Q: The target is a putative quinol monooxygenase from Acuticoccus, possibly just one domain of it: MPKVAILPIFELRPGCRPDFVARVKRQRDDTLREEPGCLRFDVLEPDIASDRVVLYEVYETQDDLDRHRETAHYASFREDTDPLVQSVDRSVFTVLD

The starting nanobody, numbered sequentially along its chain, is: EVQLVESGGGLVRAGGSLRLSCAASLRISSDDIRYIGWFRQDPGKEREFVAAINWRSGTTSYPDSVKGRFTISKDNARNAVYLQMNNLKPEDTAVYYCAVMLRTNGGYPTFVYWGQGTQVTVSS

A: All the structures and binding outcomes here come from computation, and none has been measured.

Q: What does tryptophan do in place of the binder's Tyr35, in CDR1?

A: Tyr35 hydrogen-bonds to the backbone of target Glu79 and rests against target Pro83. The substitution is predicted to be damaging, and the candidate has no reliable placement on the target. Tryptophan is bulkier and lacks the hydroxyl, so it may fit this spot poorly.

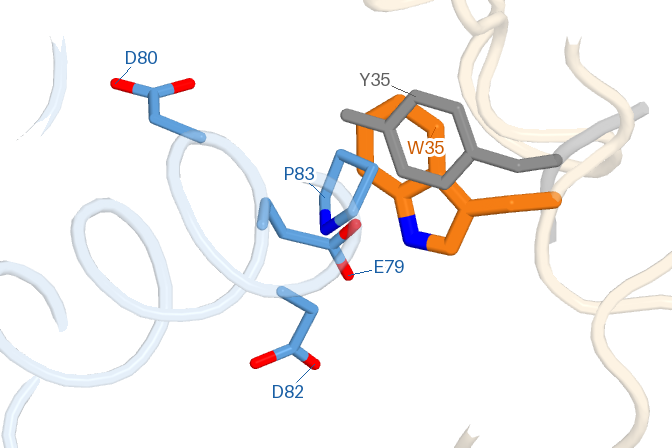
Tryptophan in place of Tyr35 near Glu79 and Pro83, with the old side chain gray, the new one orange and target residues blue. Only one of the repeated predictions is pictured each time, with dashes for its possible hydrogen bonds; the description keeps to bonds found in a majority of the models.

Q: What about arginine in place of the binder's Tyr108, in CDR3?

A: Tyr108 lies against the target's Phe10, Arg78, Asp82 and Val88. Predicted binding is essentially unchanged, so the starting design stays. Arg108 makes no lasting contact with the target, and the contacts do not explain why that costs so little.

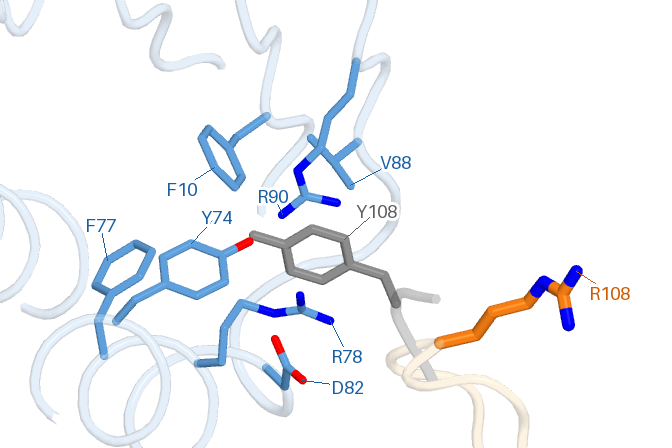
Arginine in place of Tyr108, near target Phe10, Arg78, Asp82 and Val88.

Q: Suppose lysines go in place of both Tyr35 and the binder's CDR2 residue Asn54?

A: Both original residues hydrogen-bond to target Glu79, and Tyr35 also touches target Pro83. Predicted binding is sharply reduced, with no dependable binding position. Positive charge might seem suited to this acidic patch, but flexible lysines may not reproduce the original hydrogen bonds.

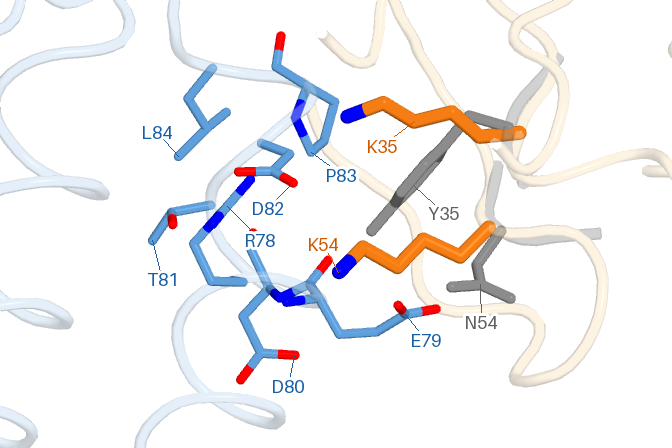
Lysines in place of Tyr35 and Asn54, overlaid on the earlier pose near target Glu79 and Pro83.

Q: And phenylalanine in place of Tyr108, with arginine in place of Pro109?

A: In the binder's CDR3, Tyr108 covers the target patch around Phe10 and Val88, while Pro109 leans on target Asp82. This candidate is far inferior by the score, and its placement is uncertain. Exchanging a compact proline for a long, charged residue could disturb the loop, though the two effects are not separated here.

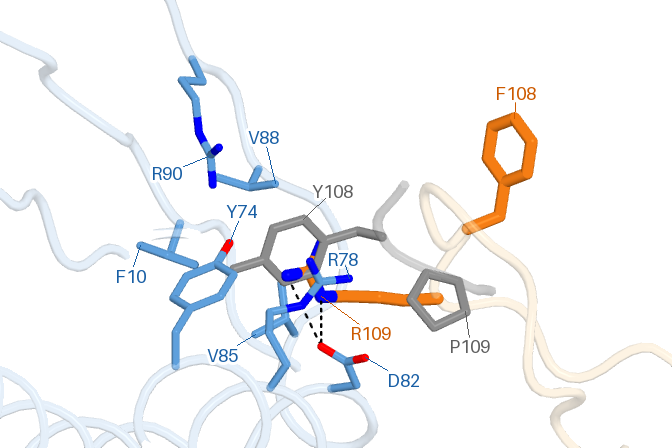
Phenylalanine in place of Tyr108 and arginine in place of Pro109, near target Phe10, Arg78 and Asp82.

Q: How does lysine in place of Tyr35 fare alongside glutamate in place of Gly107?

A: Tyr35 bonds to target Glu79, and the backbone of the binder's Gly107, in CDR3, bonds to target Arg78. The pair is predicted to weaken binding greatly, and no trustworthy complex emerges. Losing the tyrosine may contribute, as may adding an acid near the target's acidic residues.

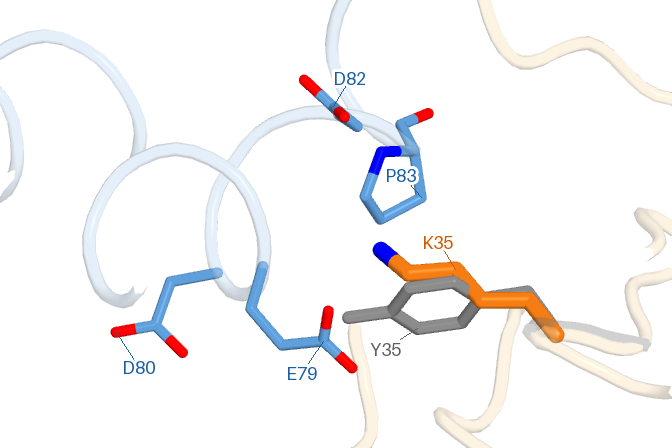
Lysine in place of Tyr35, overlaid on the earlier pose near target Glu79, Asp82 and Pro83.

Q: What happens with tyrosine in place of Asn54 and glutamine in place of Pro109?

A: The binder's Asn54 hydrogen-bonds to target Glu79, and Pro109 touches target Asp82. The combination is predicted to be very damaging. The nanobody cannot be placed with confidence, perhaps because both replacements need more room.

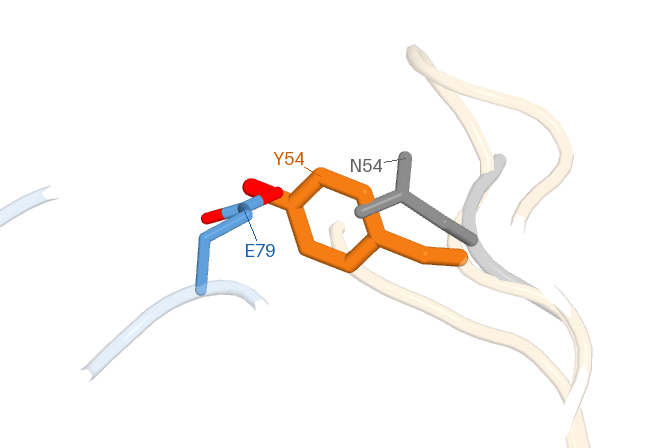
Tyrosine in place of Asn54, overlaid on the earlier pose beside target Glu79.

Q: What of serine in place of Asp32, with alanine in place of Pro109?

A: The binder's Asp32, in CDR1, has no stable target contact, whereas Pro109 meets target Asp82. Predicted binding is improved, and this becomes the best design so far. Ser32 also makes no stable contact, Ala109 only grazes target Arg78 and Asp82, and the backbone of the binder's Gly106 gains a hydrogen bond to Arg78. That bond may help, as may removing a negative charge from a binder facing an acidic patch, but neither substitution can be credited alone.

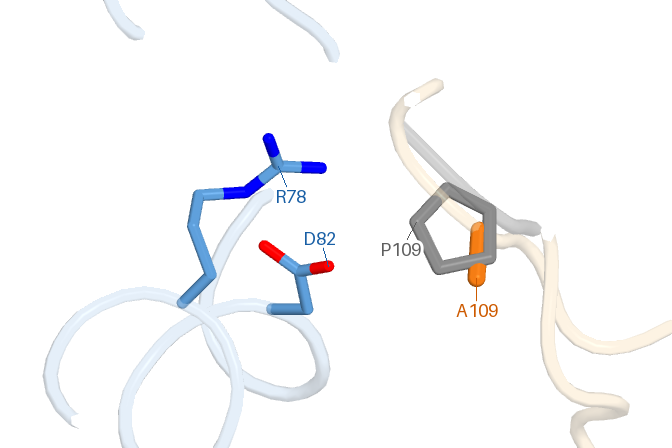
Alanine in place of Pro109, near target Arg78 and Asp82.

Q: On that design, what if phenylalanines go in place of Tyr35 and Tyr108?

A: The binder's Tyr35 still bonds to the backbone of target Glu79, and Tyr108 now reaches target Arg90 as well. Predicted binding is greatly reduced, and the binding position is unresolved. Only the hydroxyls are removed, which suggests that at least one matters.

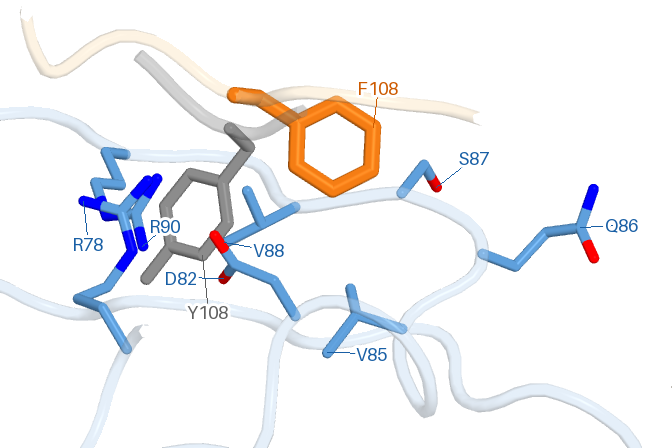
Phenylalanine in place of Tyr108, near target Arg78, Asp82, Val88 and Arg90.

Q: And alanine in place of Asn54, with serine in place of Tyr108?

A: These binder residues supply a hydrogen bond to target Glu79 and the packing around target Phe10, respectively. By the score, the candidate is much inferior. Ala54 hardly reaches Glu79, and Ser108 has no persistent contact. The binder's Arg34 and Arg103 lose their salt bridges to Glu79, and Gly106 loses its bond to target Arg78. New contacts from binder Tyr35 and Ser57 to Glu79, and Ala52 to target Pro83, apparently cannot compensate.

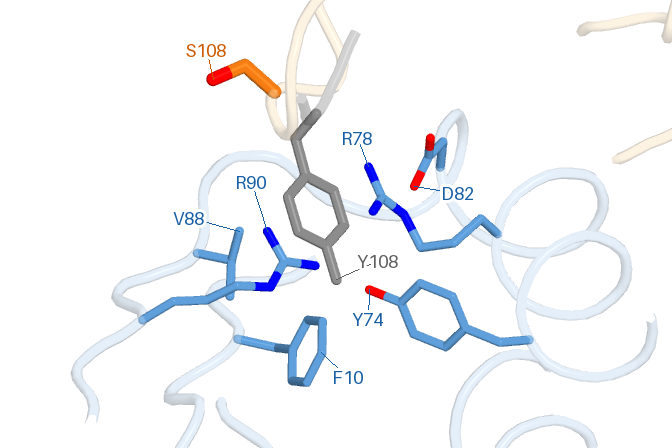
Serine in place of Tyr108, near target Phe10, Arg78 and Val88.

Q: What follows from arginine in place of Tyr35 and isoleucine in place of Gly106?

A: The binder's Tyr35 engages target Glu79 and Pro83, while Gly106 bonds through its backbone to target Arg78. Together the substitutions are predicted to be highly damaging, leaving no convincing placement. The tyrosine's fit is lost, and a branched side chain may also restrict the CDR3 backbone.

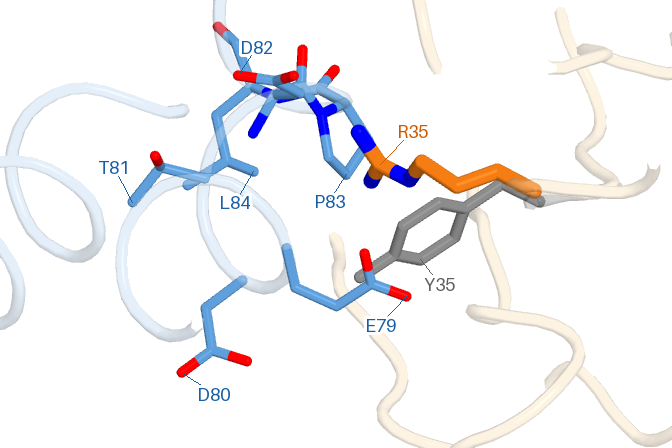
Arginine in place of Tyr35, overlaid on the earlier pose near target Glu79 and Pro83.

Q: How about histidine in place of Arg34 and leucine in place of Ala52?

A: The binder's Arg34, in CDR1, forms salt bridges with target Glu79 and Asp82 and bonds to the backbone of target Arg78. Ala52, in CDR2, just brushes target Pro83. Predicted binding is reduced by a wide margin. The nanobody shifts: His34 bonds to target Asp19, Leu52 presses on Pro83, and the framework loses the contacts of Phe39 and Phe49 with target Arg13, and of Pro63 with target Gly15. Histidine may be too short for the old bonds, or leucine may push the partners out of register.

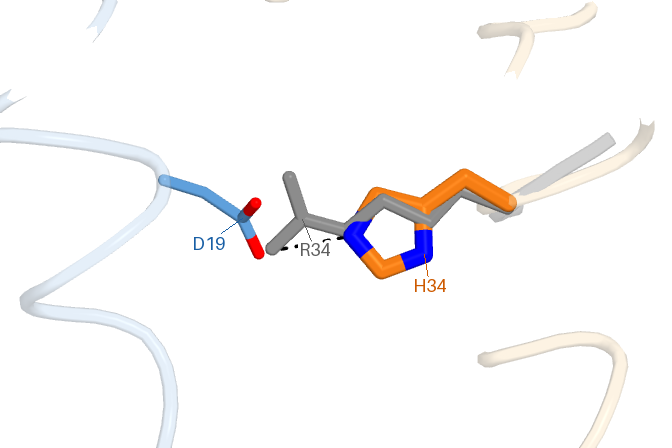
Histidine in place of Arg34 near target Asp19, with the old binder overlaid on the new pose.

Q: What about lysine in place of Arg103, with leucine in place of Gly107?

A: In the binder's CDR3, Arg103 forms a salt bridge with target Glu79, and Gly107 has its backbone bond to target Arg78. This pair is predicted to weaken binding severely. Leu107 keeps the bond, but Lys103 finds no steady partner. Arginine's reach and forked tip may matter beyond its charge, although leucine could also strain the loop.

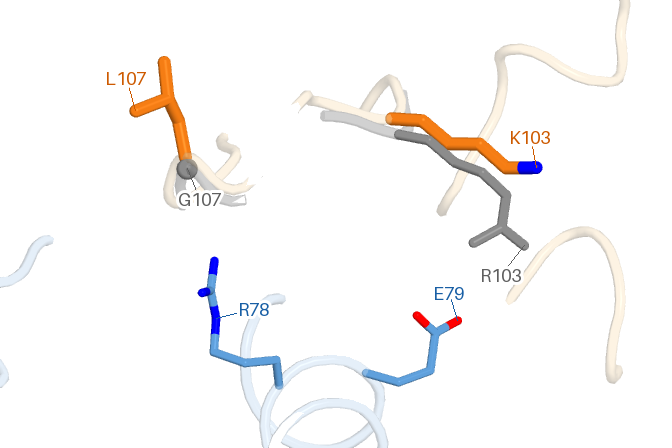
Lysine in place of Arg103 and leucine in place of Gly107, near target Arg78 and Glu79.

Q: Suppose methionine goes in place of Tyr35, and isoleucine in place of Phe111?

A: In the best design so far, both binder rings touch target Pro83, Phe111 doing so from CDR3, and Tyr35 also bonds to target Glu79. The candidate is far inferior by the score and has no well-defined position. Greasy side chains alone may be poor stand-ins for these rings.

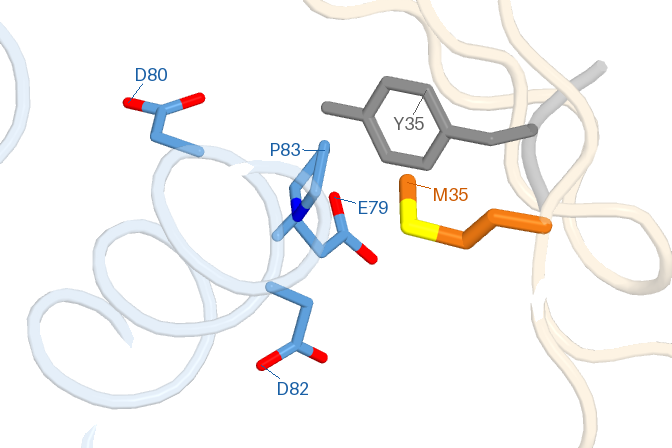
Methionine in place of Tyr35, near target Glu79 and Pro83.

Q: And isoleucine in place of Phe111 by itself?

A: That alters only the binder ring lying on target Pro83. Predicted binding is again drastically reduced, with no reliable complex. This substitution is sufficient for a large loss, so the previous candidate says little about methionine. The flat ring probably supports the interface or the shape of CDR3 in a way isoleucine cannot.

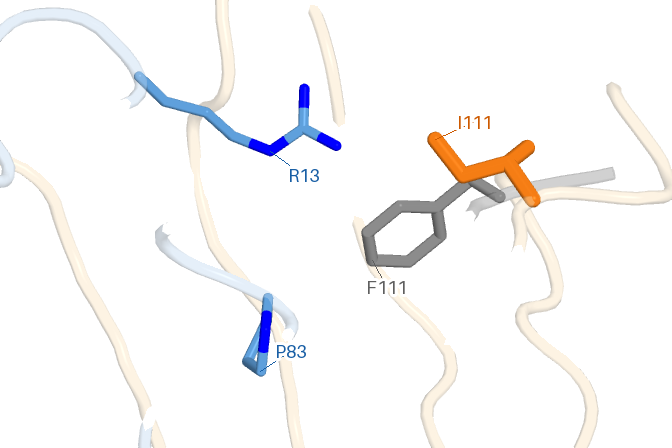
Isoleucine in place of Phe111, overlaid on the earlier pose near target Arg13 and Pro83.

Q: What does phenylalanine in place of Tyr108 do alone?

A: The binder's Tyr108 touches target Phe10, Arg78, Asp82, Val88 and Arg90. The substitution is predicted to be tolerated, though it is not carried forward. Phe108 keeps all those contacts except Asp82, which binder Met101 and the Ala109 backbone pick up. Binder Arg34 loses its bond to Arg78 and its packing on Asp82. This hydroxyl seems dispensable, which points to Tyr35 as the likely source of the loss when both tyrosines become phenylalanine.

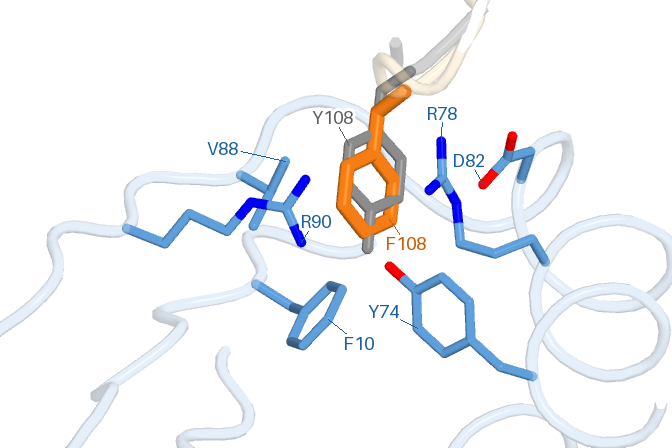
Phenylalanine in place of Tyr108, near target Phe10, Arg78, Val88 and Arg90.

Q: What about alanine in place of Tyr35, with leucine in place of Phe111?

A: Both binder rings rest on target Pro83, with Tyr35 adding its bond to target Glu79. The predicted effect is very damaging, and the placement is unreliable. Either loss could be responsible, since both positions appear sensitive.

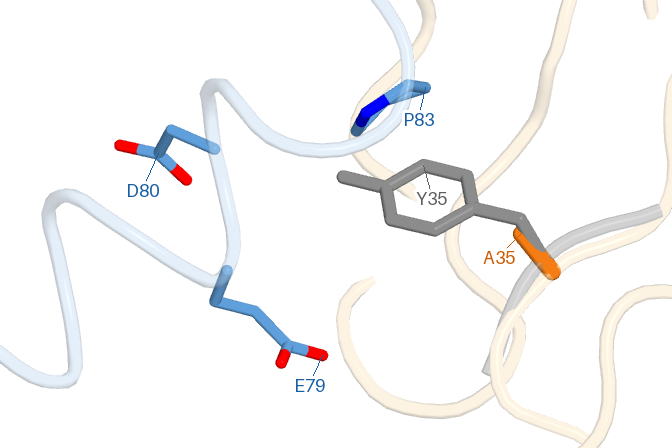
Alanine in place of Tyr35, overlaid on the earlier pose near target Glu79 and Pro83.

Q: How do tyrosine in place of Arg34 and glycine in place of Ala109 fare?

A: The binder's Arg34 pairs with target Glu79 and Asp82 and bonds to the backbone of target Arg78, while Ala109 skims Arg78 and Asp82. The pair is predicted to be advantageous, giving a new best design so far. Tyr34 keeps the backbone bond, lies against both acids and hydrogen-bonds to Asp82. Gly109 only brushes Arg78, and binder Phe111 gains contact with target Arg13. Tyrosine may suit this spot by combining packing with hydrogen bonding, and it avoids a positive charge near Arg78, but its effect is not isolated.

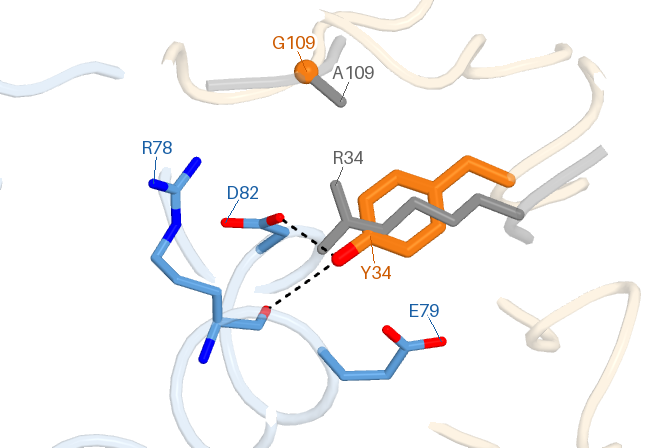
Tyrosine in place of Arg34 and glycine in place of Ala109, near target Arg78, Glu79 and Asp82.

Q: And proline in place of that Gly109?

A: The binder's Gly109 has only its faint contact with target Arg78. Restoring proline is predicted to strengthen binding, and the substitution is kept. Pro109 sits against target Asp82, while binder Tyr108 gives up that contact. Proline probably adds packing and steadies a loop that glycine leaves flexible.

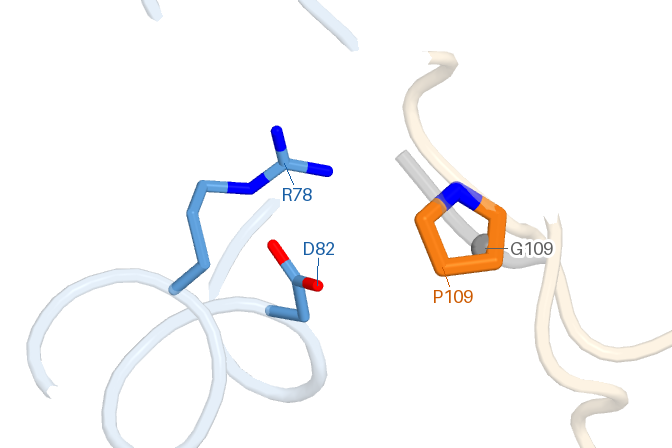
Proline in place of Gly109, near target Arg78 and Asp82.

Q: Which design is best overall?

A: That last candidate, which is far superior to the start by the score and has a confidently predicted interface. Its only net changes are serine in place of Asp32 and tyrosine in place of Arg34: EVQLVESGGGLVRAGGSLRLSCAASLRISSDSIYYIGWFRQDPGKEREFVAAINWRSGTTSYPDSVKGRFTISKDNARNAVYLQMNNLKPEDTAVYYCAVMLRTNGGYPTFVYWGQGTQVTVSS

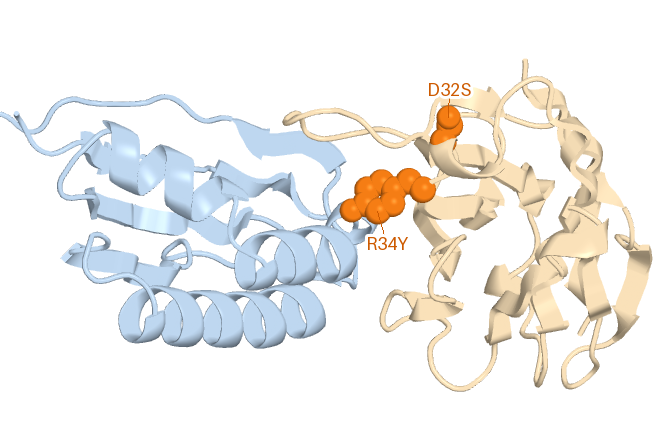
The whole final complex, with the target pale blue, the binder pale orange and side chains that differ from the start as orange spheres.

Q: What does this target want from a binder?

A: The predictions favor hydrogen bonds and close packing along the target's helical stretch from Arg78 to Pro83. On the binder, that means tyrosines at 34 and 35, with Asn54 and Arg103 engaging target Glu79 and the Gly107 backbone bonding to target Arg78. Position 109 does better with proline than glycine, and 111 with phenylalanine than isoleucine. Position 108 is more forgiving: an aromatic ring covers target Phe10 and Val88, yet arginine is tolerated. Neutral serine at 32 accompanies the gains, although it is never tested alone.

The modelled framework supplies a second patch, with Phe39 and Phe49 on target Arg13, Pro63 and Asp64 at target Gly15, and Lys67 paired with target Asp19. None of these binder positions is varied.

The predictions argue against replacing Tyr35 or Phe111, and against assuming that lysine will help just because the surface is acidic. Larger side chains at binder positions 52, 54, 106 and 107, or long ones at 109, also look risky, though that evidence comes only from paired substitutions.